Side-chain edits in a minibinder for a Mor transcription activator domain protein

The target is a Mor transcription activator domain protein from Chromobacteriaceae.

Target sequence: MGKMNEEAIARAQHLLPENARELVRLIGLNLTMKLVDLLGGTHFPIPKTAKQEGQYFAALAEVVGVEAAKVLIRQYGNTRLYVPKCAAALRALRDANIRADYDRHCRELGHNATVNHILVPKYRLCDRRLEKILSKVDELLPEAAAQGQLF

Starting binder sequence: SDEELAELKRRAREFVREVKRKRERGEIEEAQDILERFLRENGIDEDDDARERATLILAAAMLALLQ

Folding the sequences together gives this model.
Amino acid sequence: MGKMNEEAIARAQHLLPENARELVRLIGLNLTMKLVDLLGGTHFPIPKTAKQEGQYFAALAEVVGVEAAKVLIRQYGNTRLYVPKCAAALRALRDANIRADYDRHCRELGHNATVNHILVPKYRLCDRRLEKILSKVDELLPEAAAQGQLF
Amino acid sequence: SDEELAELKRRAREFVREVKRKRERGEIEEAQDILERFLRENGIDEDDDARERATLILAAAMLALLQ
């Protein structure tokens, strides 16, 4: 059980471009998925500093939140960040992490508490969607999801 | 100006609603194509500041109105 989850996580991570892996480390999987889903394939502008005119910082903060905006400025300030086209690979990584987190907590907390108190807030998915992911039947085609060729 | 910014935000929201309607009809667009079309329709040249501002405004509208 845990070994299969670790292998799925490792496989999904190896399909990610390095810049996507960096974004996940810097701002987390949830925000990275949002950027990739909506802006994949674009060169996304990052302001020079958090204090520049306020309008550019405020606009970035509306997209990613204030703390992530500060992190992105520190790392990529005064550049245009290429946002990779890897939505399916990121979804596969998310789903593998969801299954691992469920297995980690379910014996102690039970199914309902694990889903509603751990997974919903962490992954920002509704319980219906999480149940589909945990069934593995709907998500047993990781090659299609990991390749991102559905876009 | 504040007025120009507010107008651009309004245009971005209207534009994204049309993008959403296209998606509902099965007309899927790549993000780069969406961005370039928005910039072109609003007369935004290769001025780096204007492009950067418009890109962030469009991204915010996409996050608010799309999933």

All structures and outcomes here come from computation, not from experiment.

Problem: Binder Arg51, in helix 3, has no steady contact with the target. Is the p.Arg51Tyr variant predicted to be a stronger binder?

Solution: Yes, stronger in the model. Tyr51 packs against target Arg80, probably because an aromatic ring can lie along an arginine where a second positive charge would be repelled. This variant becomes the parent sequence, the best design so far and the basis for further edits.

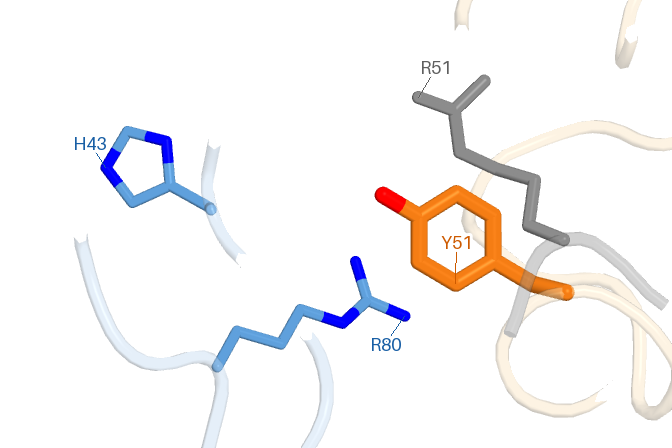
The p.Arg51Tyr site, with the old side chain gray, the new one orange, and target His43 and Arg80 blue. These views use one predicted model apiece and draw its polar contacts as dashes; the text goes by what most predictions agree on, which may be fewer bonds.

Problem: Binder Gln32, in helix 2, rests against target Thr42. How does the modelled binding of p.Gln32Met compare with that of the parent sequence?

Solution: It is predicted to bind far more weakly, and no reliable bound arrangement emerges. Losing a polar group beside the target strand may be the cause. Gln32 stays.

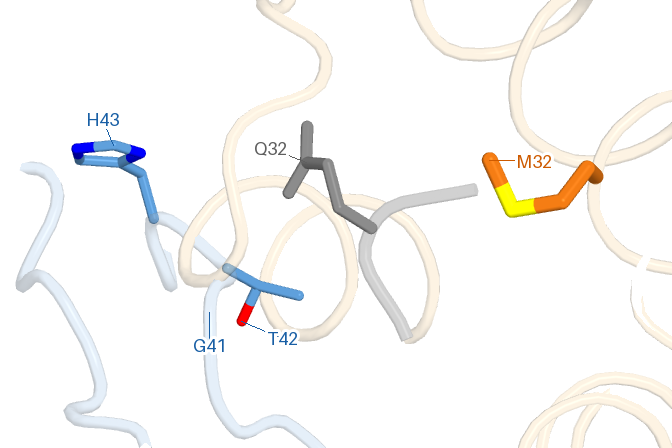
The p.Gln32Met variant laid onto the parent's pose, near target Gly41, Thr42 and His43.

Problem: Binder Leu56, in helix 3, touches target Phe44, Pro47, Tyr56, Ala59 and Leu60. What happens to binding if we go with p.Leu56Val?

Solution: Predicted binding gets much weaker, and the binder's placement becomes uncertain. Valine is shorter and less suited to a helix, so it probably cannot fill this hydrophobic pocket. The edit is dropped.

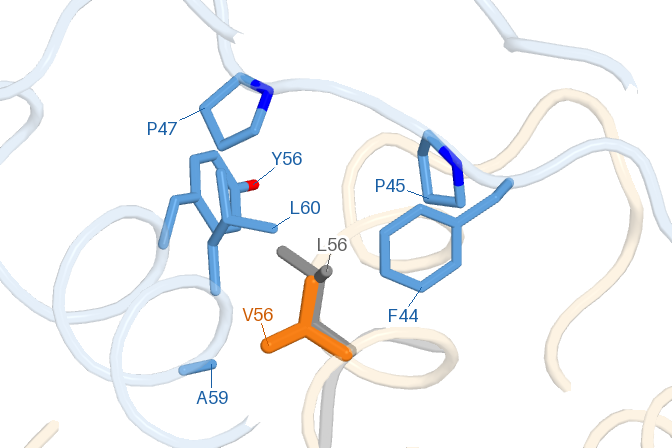
The p.Leu56Val variant laid onto the parent's pose, among target Phe44, Pro45, Pro47, Tyr56, Ala59 and Leu60.

Problem: Binder Leu56 sits in that same pocket, by target Phe44 and Leu60. In what direction, if any, would p.Leu56Ser move binding?

Solution: Sharply downward, the model predicts, with no dependable complex. A small, polar serine would likely leave the nonpolar surface uncovered. Leucine is retained.

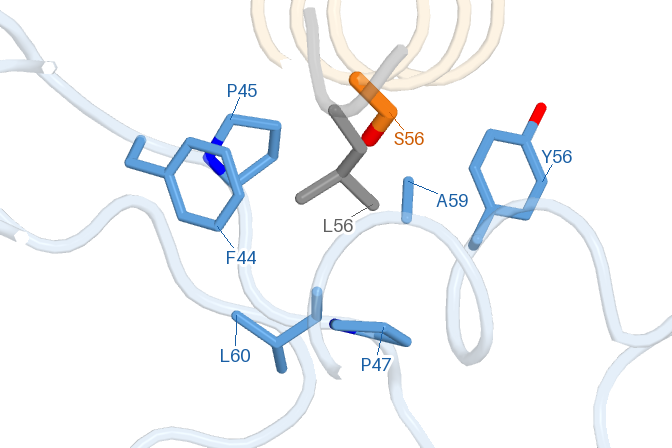
The p.Leu56Ser site, with target Phe44, Pro45, Pro47, Tyr56, Ala59 and Leu60.

Problem: Binder Arg53, in helix 3, lies against target Gln55 and Tyr56. Is the p.Arg53Met variant expected to be a stronger binder?

Solution: Yes, it is predicted to be stronger. Met53 touches the same two residues, and plausibly covers the tyrosine ring without the cost of partly burying a charge. Binder Leu56 trades target Tyr56 for Pro45, while binder Ala59 and Leu66 pick up target Val63 and Leu38, respectively. The edit joins Tyr51 in the parent sequence.

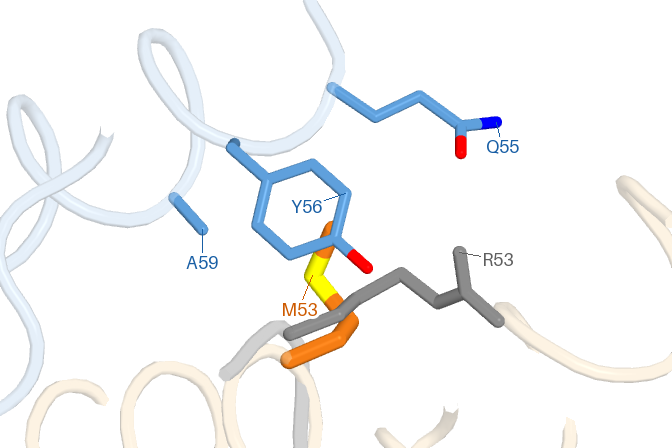
The p.Arg53Met site, with target Gln55, Tyr56 and Ala59.

Problem: Binder Ala31, in helix 2, nestles against target Leu39. How does p.Ala31Arg bind in the model compared with the parent sequence?

Solution: It is computed to bind much more weakly, and cannot be placed with confidence. A long, charged arginine probably fits poorly where a methyl group meets a leucine. Ala31 stays.

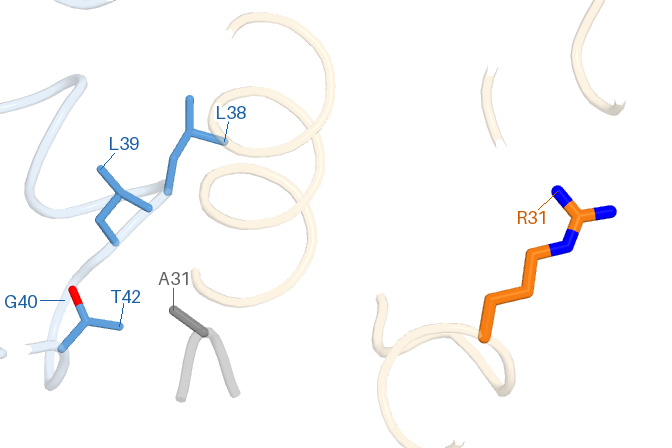
The p.Ala31Arg variant laid onto the parent's pose, near target Leu38, Leu39, Gly40 and Thr42.

Problem: In this round's parent sequence, binder Gln32 only grazes target Gly41, Thr42 and His43. What happens to binding with p.Gln32Thr?

Solution: Nothing really; predicted binding is roughly unchanged. Thr32 settles against target Gly41 and Thr42 to no clear benefit. Taken with the methionine result, this suggests that polarity matters more here than close packing. The edit is not kept.

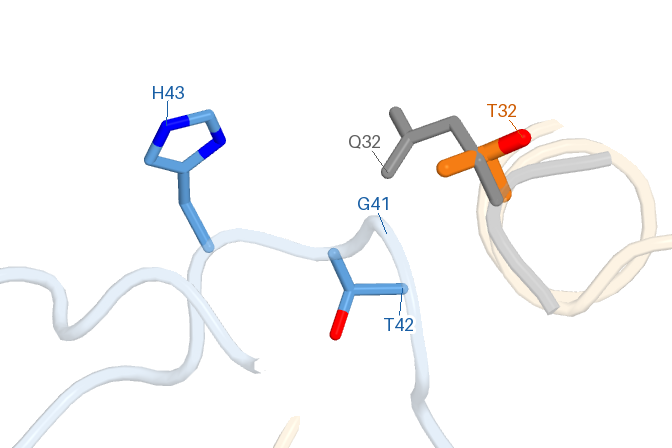
The p.Gln32Thr site, with target Gly41, Thr42 and His43.

Problem: Binder Leu56 now contacts target Phe44, Pro45, Ala59 and Leu60. In what direction, if any, would p.Leu56Arg move binding?

Solution: Steeply downward in the prediction, which offers no trustworthy bound structure. Burying a positive charge among nonpolar side chains is the likely cost. The parent sequence stands.

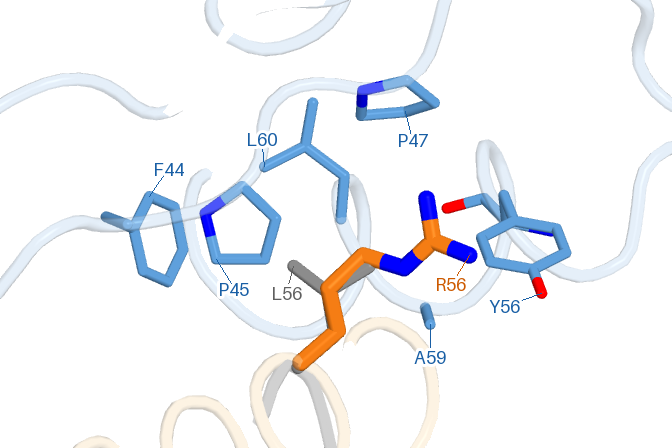
The p.Leu56Arg variant laid onto the parent's pose, among target Phe44, Pro45, Pro47, Tyr56, Ala59 and Leu60.

Problem: Binder Met62, in helix 3, leans on target Leu39. Is the p.Met62Tyr variant a stronger binder in the model?

Solution: No, it is predicted to be far weaker. Tyr62 hydrogen-bonds to target Asp37 and touches target Leu38, and binder Arg23 gains a salt bridge to the same aspartate. However, binder Glu30 loses its salt bridge to target Lys85, and binder Ala59 and Leu63 lose target Leu39 and Leu38, respectively. The rigid ring may shift the binder off this leucine patch, at a cost the new polar contacts cannot repay. Met62 stays.

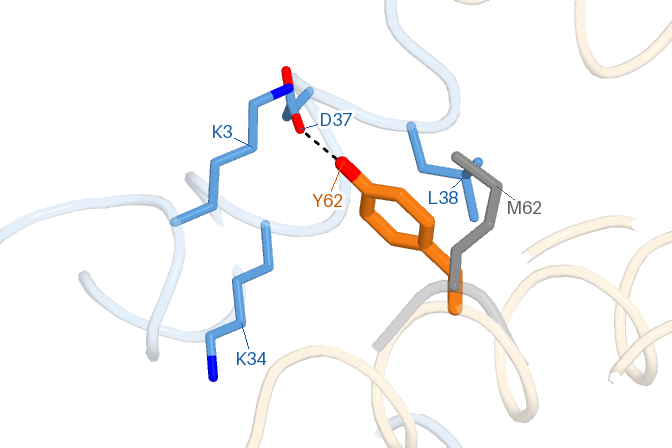
The p.Met62Tyr site, with the old binder laid onto the new pose near target Lys3, Lys34, Asp37 and Leu38.

Problem: Binder Leu66, in the loop after helix 3, touches target Leu38. How does the modelled binding of p.Leu66Met compare with that of the parent sequence?

Solution: It is expected to bind about as well. Met66 keeps the contact, and binder Met53 gains one with target Ala59. Either nonpolar side chain seems adequate near the end of the chain, and the edit is not carried forward.

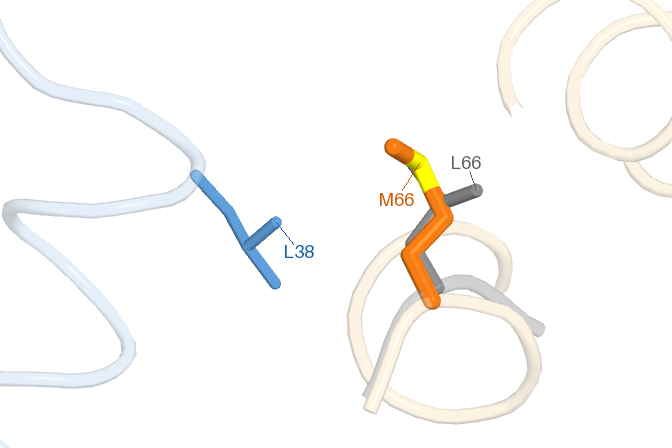
The p.Leu66Met site, with target Leu38.

Problem: Binder Ala31 presents its methyl group to target Leu39. What happens to binding if we go with p.Ala31Met?

Solution: Computed binding gets far weaker. Yet Met31 reaches target Leu38, Leu39 and Thr42, and binder Asp49 gains a backbone hydrogen bond to target Tyr56, so the contacts do not explain the result. Since arginine also fares badly, the position may have room only for a small side chain. Alanine remains.

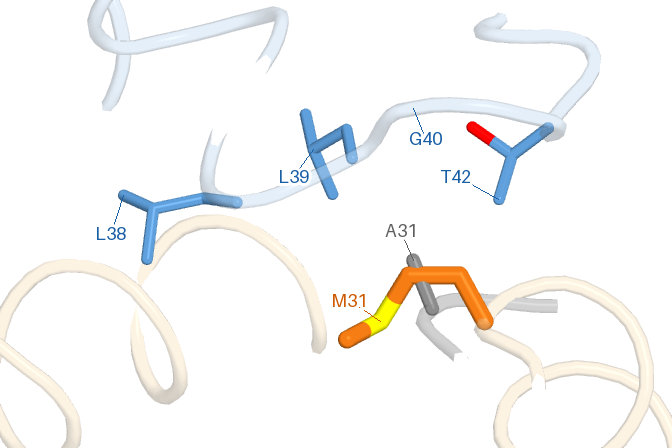
The p.Ala31Met site, with target Leu38, Leu39, Gly40 and Thr42.

Problem: Binder Glu46, in a loop, just brushes target Arg80. In what direction, if any, would p.Glu46Gln move binding?

Solution: In neither direction; predicted binding stays about level. Gln46 makes a backbone hydrogen bond to target Arg80, which perhaps only offsets the lost charge attraction. Glu46 stays.

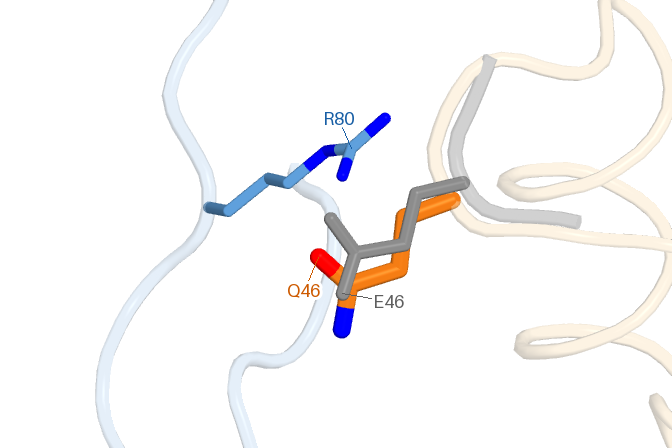
The p.Glu46Gln site, with target Arg80.

Problem: Binder Glu30, in the loop before helix 2, forms a salt bridge with target Lys85. Is the p.Glu30Phe variant predicted to be a stronger binder?

Solution: No, it binds about as well in the model. Phe30 finds no steady partner, while target Glu62 gains a salt bridge from binder Lys9 and packing from binder Ala60. These contacts may compensate, or the original bridge may contribute little. The edit is set aside.

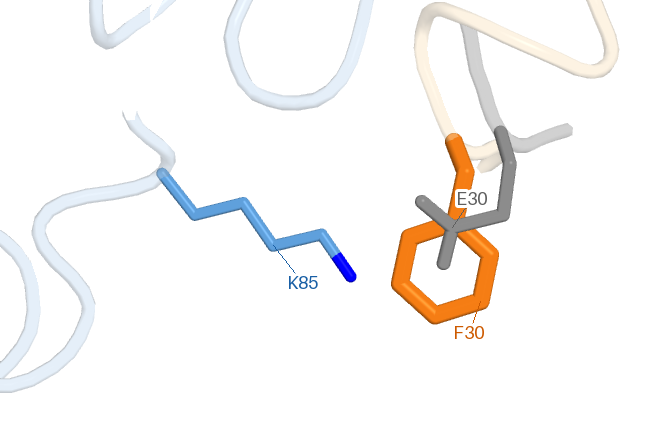
The p.Glu30Phe site, with target Lys85.

Problem: Binder Arg23, in helix 1, makes only glancing contact with target Leu38. How is p.Arg23Leu expected to bind compared with the parent sequence?

Solution: It is predicted to bind far more weakly, with no well-defined position on the target. So faint a contact does not account for the loss, though the arginine might support the binder's own fold or charge balance. Arg23 is retained.

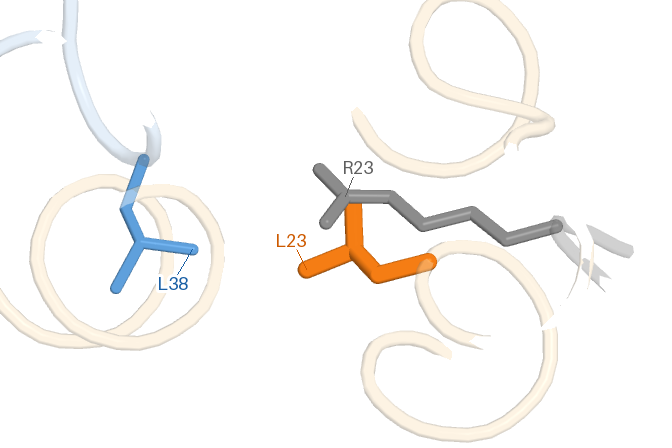
The p.Arg23Leu variant laid onto the parent's pose, near target Leu38.

Problem: Binder Leu56 is tucked among target Phe44, Pro45, Ala59 and Leu60. What happens to binding with p.Leu56Ala?

Solution: Predicted binding weakens greatly, and the complex is too uncertain to interpret. Alanine suits a helix well, so the likely trouble is lost nonpolar bulk. Together with valine, serine and arginine, it suggests that the pocket needs both leucine's size and its hydrophobicity. Leu56 stays.

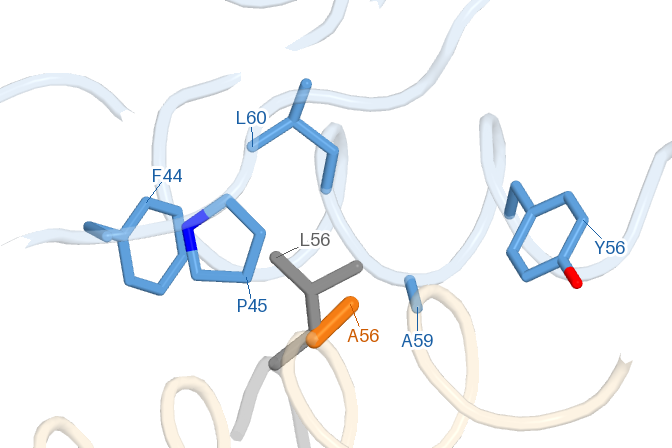
The p.Leu56Ala site, with target Phe44, Pro45, Tyr56, Ala59 and Leu60.

Problem: Binder Leu63, in helix 3, contacts target Lys34, Leu38 and Val63. In what direction, if any, would p.Leu63Ala move binding?

Solution: Upward, according to the prediction. Ala63 touches only target Val63, but binder Thr55 gains target Phe44 and binder Ala60 gains target Glu62. Binder Leu56 exchanges target Pro45 and Ala59 for Tyr56, and binder Ala59 loses target Val63. The smaller side chain probably lets helix 3 seat itself better along its length. The edit is kept.

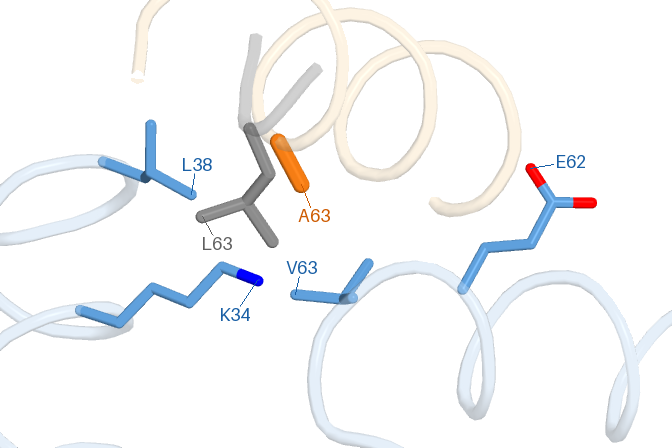
The p.Leu63Ala site, with target Lys34, Leu38, Glu62 and Val63.

The best design from these rounds is p.Arg51Tyr/p.Arg53Met/p.Leu63Ala. It is predicted to bind far better than the starting binder, and its interface is modelled with confidence.

Final binder sequence: SDEELAELKRRAREFVREVKRKRERGEIEEAQDILERFLRENGIDEDDDAYEMATLILAAAMAALLQ

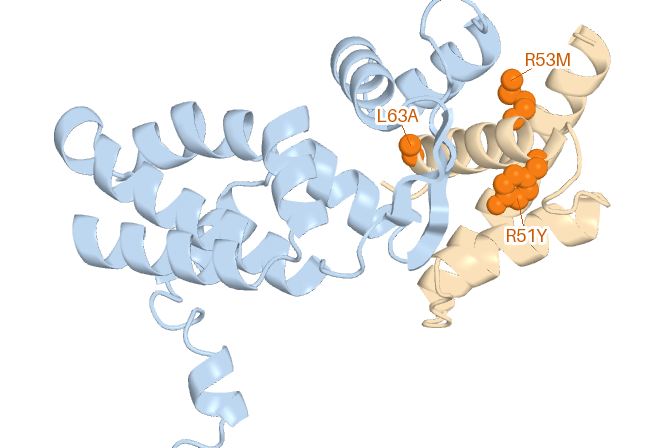
The whole final complex, with the target pale blue, the binder pale orange and the side chains that differ from the start as orange spheres.

The predictions favor a binder that lays a largely nonpolar face of helix 3 across target Leu38, Leu39, Phe44, Pro45, Tyr56 and Leu60. At its center they favor leucine at binder position 56, flanked by Thr55 and Ala59. Toward one end, they favor an aromatic Tyr51 against target Arg80, which also pairs with binder Glu52, and an uncharged Met53 against target Gln55 and Tyr56. Toward the other, they favor a flexible Met62 and a small Ala63 on the binder, with an equally small Ala31 from helix 2 meeting target Leu39.

The predictions argue against a shorter, polar or charged side chain at binder position 56, a long one at 31, tyrosine at 62, methionine for the polar residue at 32, and leucine for Arg23. The edits tried at binder loop positions 30, 46 and 66 make little difference. Overall, the predictions favor side chains that fit the available space, even where a larger one would touch more of the target.